Antibody variants against the RelE/StbE toxin

The target is the bacterial mRNA interferase RelE/StbE: MKKIAYSRDALKTLARMPANTAKLIRSKIEQYAADPASLANNVKALKGMTGVSRLRVGDWRVVFSETGEVISIIKVAPRGNAYD

The starting antibody Fv, with each chain numbered sequentially: VH: EVQLQQSGGELAKPGASVKMSCKSSGYTFNSYAIHWAKQAAGAGLEWIGYIDLSRGKIAYNAAFKGKATLAADKSSSTAYMAAAALTSEDSAVYYCARAYITQLDYWGQGTTLTVSS VL: DVLMTQAPLTLPVSLGDQASISCRSSQALLHEYFGDLAEWYLQKPGQSPALLIYKASNRFSGVPDRFSGSGSGTDFTLKISRVEAEDLGVYYCFQGYGEVKTFGGGTKLEIK

The predicted pose of the binder on its target:
Amino acid sequence: MKKIAYSRDALKTLARMPANTAKLIRSKIEQYAADPASLANNVKALKGMTGVSRLRVGDWRVVFSETGEVISIIKVAPRGNAYD
Amino acid sequence: EVQLQQSGGELAKPGASVKMSCKSSGYTFNSYAIHWAKQAAGAGLEWIGYIDLSRGKIAYNAAFKGKATLAADKSSSTAYMAAAALTSEDSAVYYCARAYITQLDYWGQGTTLTVSS
Amino acid sequence: DVLMTQAPLTLPVSLGDQASISCRSSQALLHEYFGDLAEWYLQKPGQSPALLIYKASNRFSGVPDRFSGSGSGTDFTLKISRVEAEDLGVYYCFQGYGEVKTFGGGTKLEIK
């Protein structure tokens, strides 16, 4: 199971949203870290970028990278445009 | 720490092929991409392509499709660039660089290719 | 492909001068998640290129604070507040936005 590290920006965003929404986002990140296949339909690689993907959680997107045994949560953002 | 060590200079005749290497150390090779660039004498940098070791994806500048072939050996942490059907226009220094996201943060020392009749 | 156009091609300066180099892209480089994916590289004489600035304005580790990047969309600028001898070389802008990456043509910073 990979370790999860949150960026300062991601933590600030999680702190500003409703608590139940933040709890759901955190639980989905943990689910991905334990069993990536269970969320395969919610994960998309970002084009032109090395090792960076986004995880869809409702109206939110979790942008993350994977290097070695660490999942780095780079940004938590609301639903973007068609290029997200 | 992070190092990219490129193979030695090459002398080739027109029509030949060459394969140069870029050996990485000091980081998790399989989590990154290796980009390649060409710099002819007195000229600027020209981007060739990348091989993304994390996803197995390869992308090329259209100008180098059919000329350059990118590959890697994960067990030796080595990326390769081959160039075929060489002409004098292929004479240049070739660089490899590690990409984090889009940032080319560490570069090899360059491999000089000279193609002469 | 995204075309990256630098100006000037050659920039003669005296040591201690401010230097300014521009780069224009043929399309916007603003990424929804990462900001403007423009980068600057310096190739000193006889050396490999080295990263100076990423995401238009962020200095890479070890880069002196006299270097600053600015701009957004299609217009980007690198400034050197007081040129030192170690700053001489060729500066390249670079776009990481597209799948196919592109360098600018380069700007040679040299002593007048």

Every structure and every effect on binding here is computed from a model of the interface, and none is measured.

1. In CDR-H1, heavy Ser31 rests against target Thr67 and hydrogen-bonds to the Gly68 backbone, while heavy Ala33 contacts target Thr50. How is binding affected by tyrosine in place of Ser31 together with glycine in place of Ala33? Prediction: it becomes more favourable, and this variant becomes the parent sequence. Tyr31 gives up the hydrogen bond but spreads across target Glu66, Thr67 and Gly68, and Gly33 only grazes Thr50. Broader coverage or relief of crowding could be responsible, but neither mutation can be credited alone.

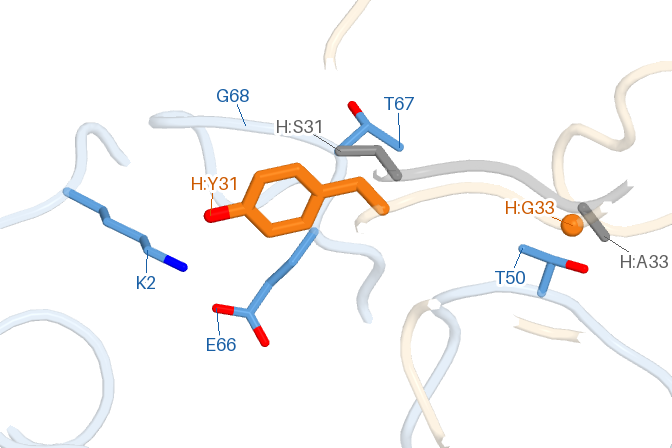
Tyrosine in place of heavy Ser31 and glycine in place of heavy Ala33 near target Thr50 and Glu66 to Gly68, with old side chains gray, new ones orange and target residues blue. These views use one predicted model apiece and draw its polar contacts as dashes; the text goes by what most predictions agree on, which may be fewer bonds.

2. Heavy Ile101, in CDR-H3, lies against target Met49 and Val52 and shares a backbone hydrogen bond with Thr50. Does leucine in place of Ile101 weaken or strengthen the grip? Prediction: it weakens it, so the parent sequence stays. Leucine keeps all those contacts, which leaves the loss unexplained. Its different branching may fit the space less comfortably.

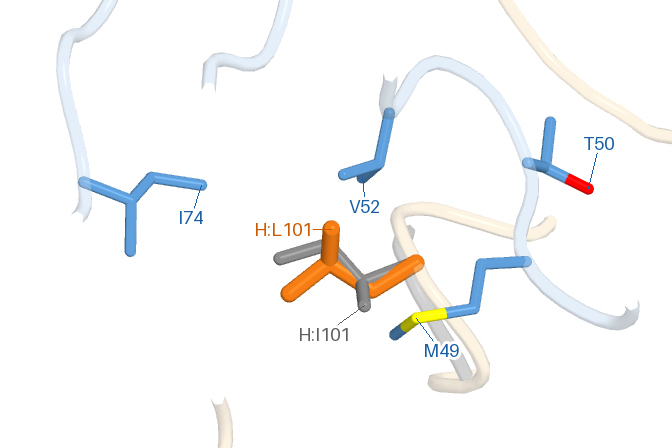
Leucine in place of heavy Ile101, with target Met49, Thr50 and Val52.

3. Heavy Tyr31 covers target Glu66 to Gly68, and light Glu32, in CDR-L1, now just brushes target Lys75 and Asn81. Would tryptophan in place of Tyr31, with lysine in place of Glu32, strengthen binding? Prediction: no, it weakens binding, and both mutations are dropped. Trp31 loses Glu66, while Lys32 settles against Asn81. The bulkier ring may fit poorly, or a positive charge may be unwelcome near the target's Lys75 and Arg79.

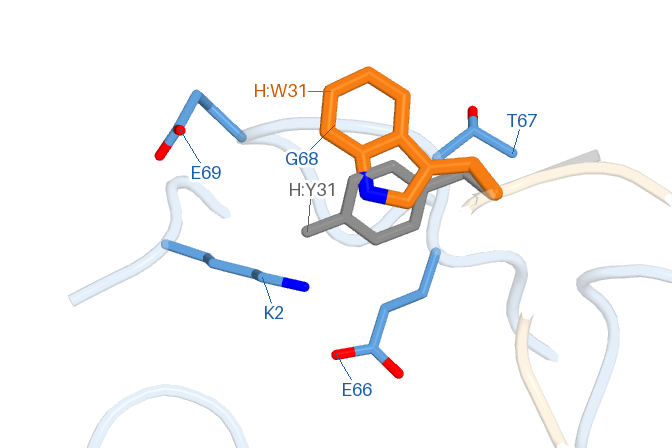
Tryptophan in place of heavy Tyr31, with target Glu66, Thr67 and Gly68.

4. Light Leu37, in CDR-L1, makes only glancing contact with target Met49. Is glycine in place of Leu37 a gain or a loss? Prediction: seemingly neither, and leucine is kept. Gly37 has no lasting contact with the target. Elsewhere, heavy Arg55 trades a hydrogen bond to target Ser53 for bonds to the Leu46 and Met49 backbone. The leucine apparently contributes little.

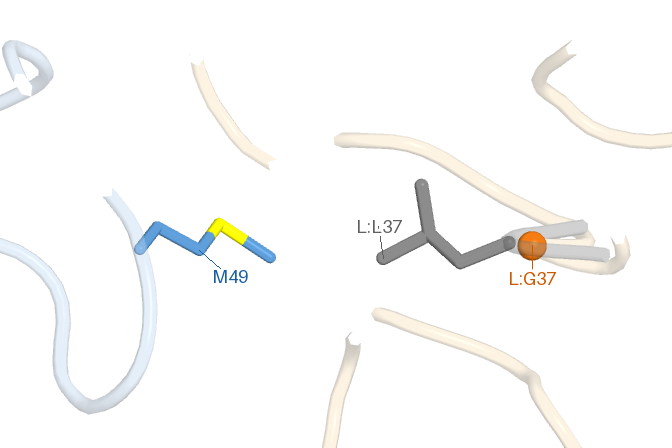
Glycine in place of light Leu37, with target Met49.

5. Light Glu32 still only skims target Lys75 and Asn81. Is a variant with tyrosine in place of Glu32 likely to gain or lose affinity? Prediction: it is likely to gain, and it becomes the parent sequence. Tyr32 hydrogen-bonds to the backbone of target Pro78 and lies along Arg79, Gly80 and Tyr83, while neighbouring light Tyr33 picks up target Arg61. A flat ring with a polar tip probably suits this C-terminal loop, covering its surface while also satisfying a backbone group.

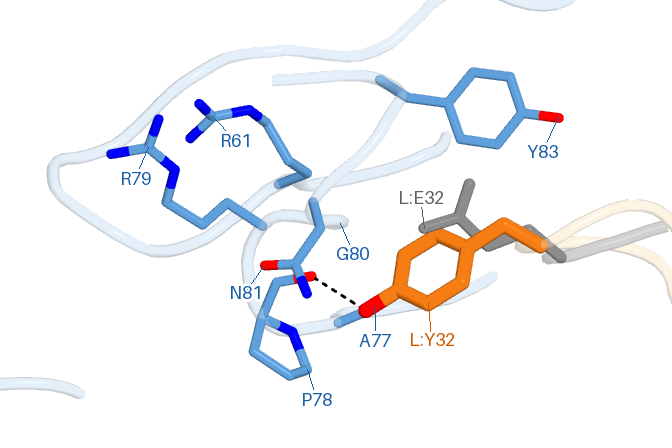
Tyrosine in place of light Glu32, with target Pro78, Arg79, Gly80 and Tyr83.

6. Heavy Tyr100, in CDR-H3, hydrogen-bonds to target Ser65 and leans on it and Thr67. Light Tyr97, in CDR-L3, hydrogen-bonds to target Tyr83. What happens to binding with glutamate in place of Tyr100 and lysine in place of Tyr97? Prediction: it becomes less favourable, and both tyrosines stay. Glu100 makes no persistent contact, and Lys97 merely brushes target Met49. Two hydrogen bonds give way to charges without partners, which plausibly explains the decline, though each mutation's share is unknown.

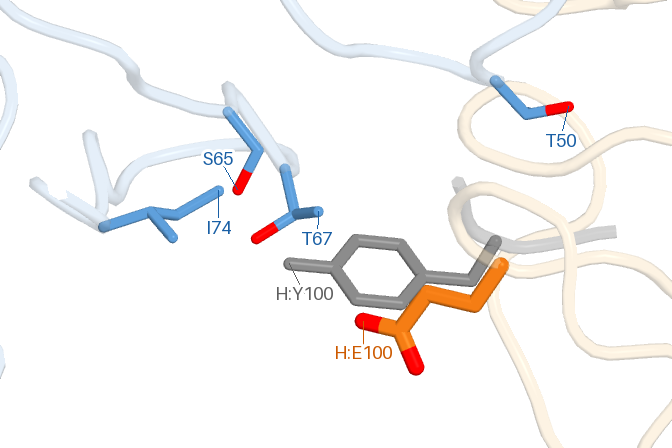
Glutamate in place of heavy Tyr100, with target Ser65 and Thr67.

7. Light Phe34, in CDR-L1, sits on a hydrophobic patch formed by target Leu46, Met49, Val52 and Val63. Does isoleucine in place of Phe34 loosen or tighten the grip? Prediction: it tightens it, and this variant is the new parent sequence. Ile34 keeps only Leu46 and Met49, while light Tyr33 leaves Leu46 and gains a hydrogen bond to the backbone of target Gly80. The smaller side chain may let the loop seat better, outweighing the contacts it gives up.

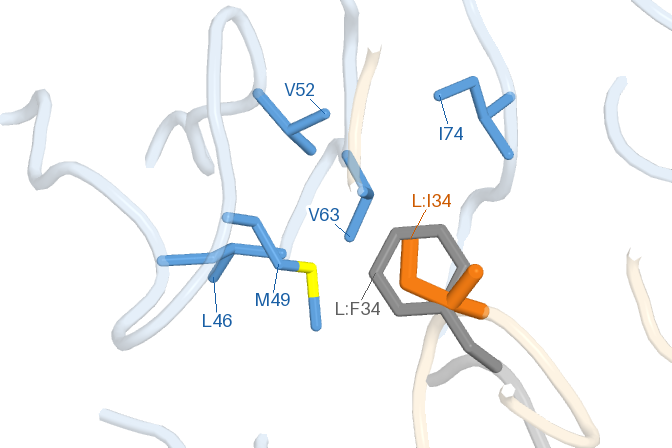
Isoleucine in place of light Phe34, with target Leu46, Met49, Val52 and Val63.

8. Light Gly96, in CDR-L3, is in faint contact with target Gly48. Would aspartate in place of Gly96 strengthen the hold on the target? Prediction: no, it weakens the hold, so glycine remains. Asp96 is just as marginal a contact, but heavy Ile101 loses target Met49 and light Ile34 loses target Leu46. The harm looks indirect, with an added charged side chain perhaps disturbing the adjacent loops.

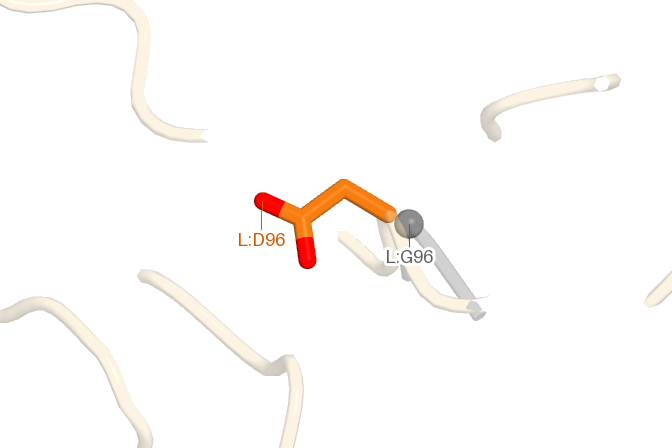
Aspartate in place of light Gly96, with no target residue near enough to be drawn.

9. Light Tyr32 now lies against target Gly80 and Tyr83, hydrogen-bonding to the Pro78 backbone and, through its own backbone, to Lys75. Light Tyr33 contacts target Arg61, Val63, Ala77 and Tyr83, and hydrogen-bonds to Asp84 and the Gly80 backbone. Is isoleucine in place of Tyr32, with leucine in place of Tyr33, a gain or a loss? Prediction: seemingly a large loss, and the parent sequence stands. Ile32 only grazes target Lys75 and Asn81, and Leu33 touches Arg54 and Val63. All the pair's hydrogen bonds vanish, suggesting that hydrophobicity alone cannot hold this part of the target.

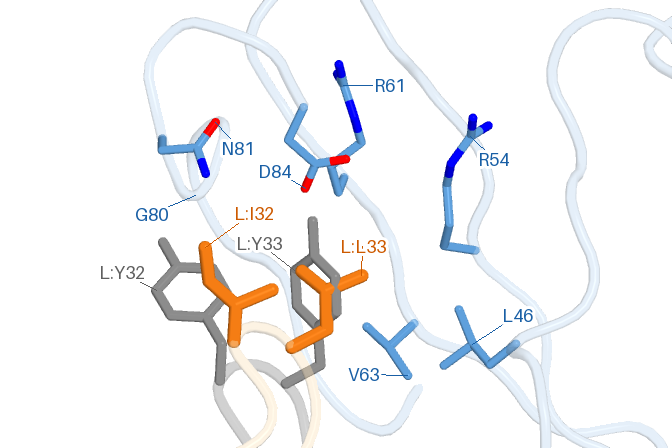
Isoleucine in place of light Tyr32 and leucine in place of light Tyr33, with target Arg54, Arg61, Val63, Gly80, Asn81 and Asp84.

10. Heavy Arg55, in CDR-H2, touches target Ala45 and hydrogen-bonds to the Val52 backbone. Is affinity likely to rise or fall with isoleucine in place of Arg55? Prediction: likely neither, and arginine stays. Ile55 loses the bond and hardly reaches Ala45, while heavy Tyr31 regains contact with target Glu66. Arginine's partners shift between variants, so its hydrogen bonds may be too loose to add much.

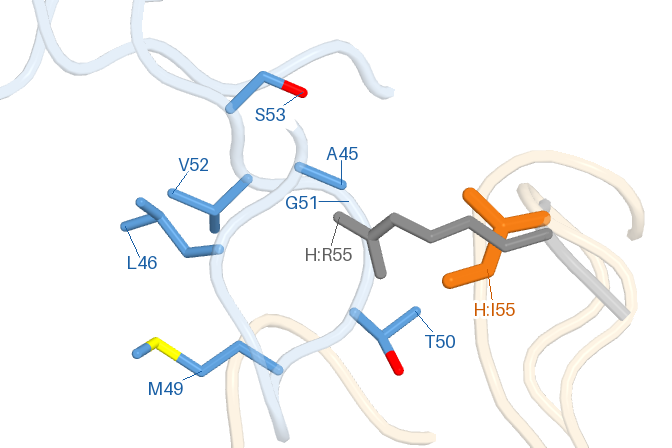
Isoleucine in place of heavy Arg55, with target Ala45 and Val52.

11. Heavy Tyr100 contacts target Thr67 and hydrogen-bonds to Ser65, and heavy Ile101 contacts target Met49 and Val52 while bonding to the Thr50 backbone. How does binding respond to tryptophan in place of Tyr100 and alanine in place of Ile101? Prediction: it is about the same, and neither mutation is adopted. Trp100 touches only Ser65, and Ala101 keeps only the backbone bond. Position 101 may tolerate a small side chain better than a misfitting one like leucine, although tryptophan could be masking a cost.

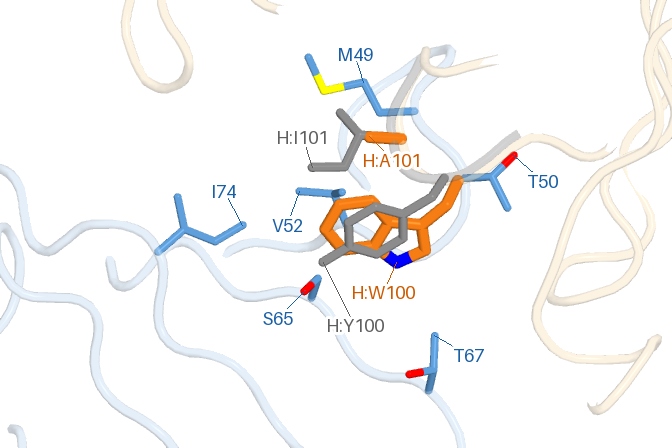
Tryptophan in place of heavy Tyr100 and alanine in place of heavy Ile101, with target Met49, Thr50, Val52, Ser65 and Thr67.

12. Heavy Tyr31 currently rests on target Thr67 and Gly68. Does serine in place of Tyr31, restoring the starting residue, weaken or strengthen the grip? Prediction: neither, the grip is essentially unchanged, and tyrosine is retained. Ser31 touches Thr67 and recovers its bond to the Gly68 backbone, and heavy Thr28 also meets Gly68. The ring seems dispensable here, hinting that heavy Gly33 mattered in the first variant, though that mutation is never tested alone.

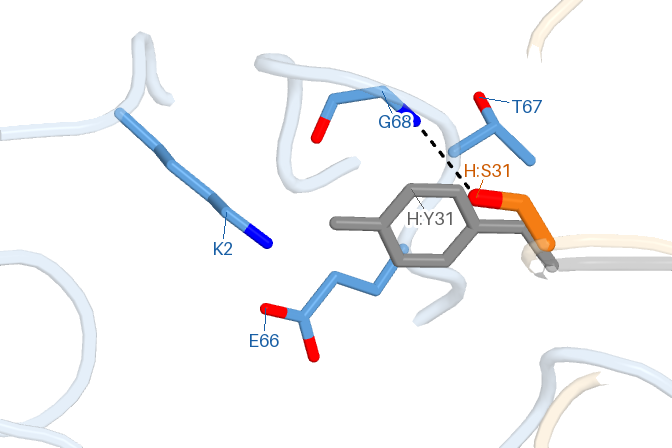
Serine in place of heavy Tyr31, with target Thr67 and Gly68.

13. Light Leu37 remains at the very edge of target Met49. Would tyrosine in place of Leu37 strengthen binding? Prediction: no, it weakens binding greatly, and the variant is set aside. Tyr37 makes fuller contact with Met49, but light Ile34 loses target Leu46. Since glycine is tolerated at this position, the likely trouble is bulk, with the ring crowding the loops around Met49.

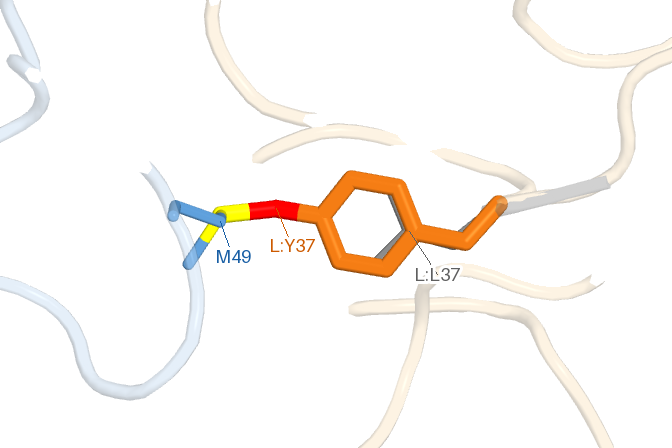
Tyrosine in place of light Leu37, with target Met49.

14. Heavy Tyr32, in CDR-H1, contacts target Thr67. Light Tyr33 sits among target Arg61, Val63, Ala77 and Tyr83, bonding to Gly80 and Asp84. Is alanine in place of heavy Tyr32, with phenylalanine in place of light Tyr33, a gain or a loss? Prediction: seemingly a loss, so both are discarded. Ala32 only brushes target Thr50. Phe33 stays on the target's strands and adds Leu46, but loses Tyr83 and both bonds, and light Tyr97 loses its bond to Tyr83. The missing hydroxyl is a plausible cause, though the heavy mutation may contribute.

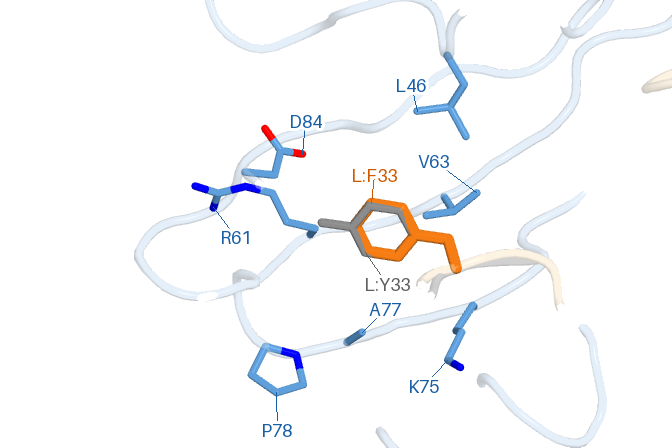
Phenylalanine in place of light Tyr33, with target Leu46, Arg61, Val63, Ala77 and Asp84.

15. Heavy Tyr50, in CDR-H2, skims target Gly48, and light Lys101, in CDR-L3, hydrogen-bonds to that glycine's backbone. Is a variant with phenylalanine in place of Tyr50 and proline in place of Lys101 likely to gain or lose affinity? Prediction: it is likely to lose, and the parent sequence is kept. Neither new residue holds a contact, and light Ile34 slips off target Leu46. Proline cannot donate lysine's hydrogen bond and may reshape the loop, but the two mutations are not separated.

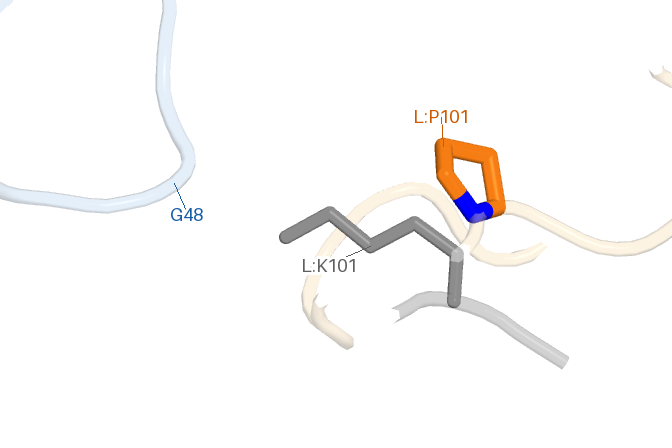
Proline in place of light Lys101, with target Gly48.

The best design is variant 7, carrying heavy Tyr31 and Gly33 and light Tyr32 and Ile34. It is predicted to bind far better than the start, with a confidently modelled interface.

Its sequence: VH: EVQLQQSGGELAKPGASVKMSCKSSGYTFNYYGIHWAKQAAGAGLEWIGYIDLSRGKIAYNAAFKGKATLAADKSSSTAYMAAAALTSEDSAVYYCARAYITQLDYWGQGTTLTVSS VL: DVLMTQAPLTLPVSLGDQASISCRSSQALLHYYIGDLAEWYLQKPGQSPALLIYKASNRFSGVPDRFSGSGSGTDFTLKISRVEAEDLGVYYCFQGYGEVKTFGGGTKLEIK

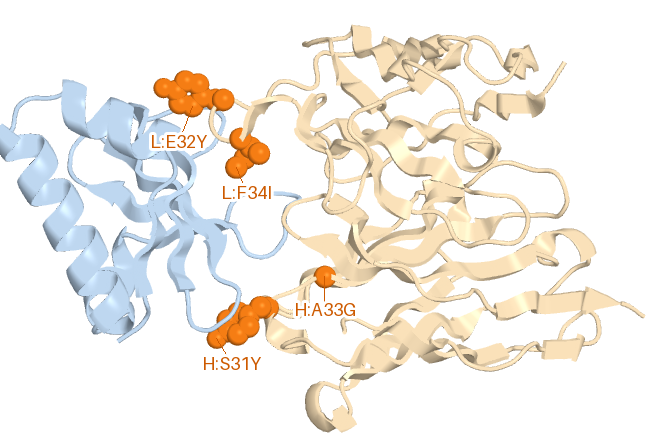
The final complex, with the target pale blue, the binder pale orange and side chains that differ from the start as orange spheres.

What does this target want? The predictions favour tyrosines at light 32 and 33, offering rings and hydrogen bonds to the target's C-terminal stretch from Ala77 to Asp84, with light Tyr97 bonding to target Tyr83. At the hydrophobic patch around target Leu46, Met49 and Val52, they prefer isoleucine to phenylalanine at light 34 and to leucine at heavy 101, whose backbone bonds to target Thr50. Paired mutations also suggest keeping an aromatic residue at heavy 100 against target Ser65, and a hydrogen-bond donor at light 101 for the Gly48 backbone. Heavy 31 and 55 appear more forgiving.

The predictions disfavour a bulky ring at light 37, aspartate at light 96, and replacing the contacting tyrosines with charged or aliphatic side chains. Around Met49, they reward fit more than added contact.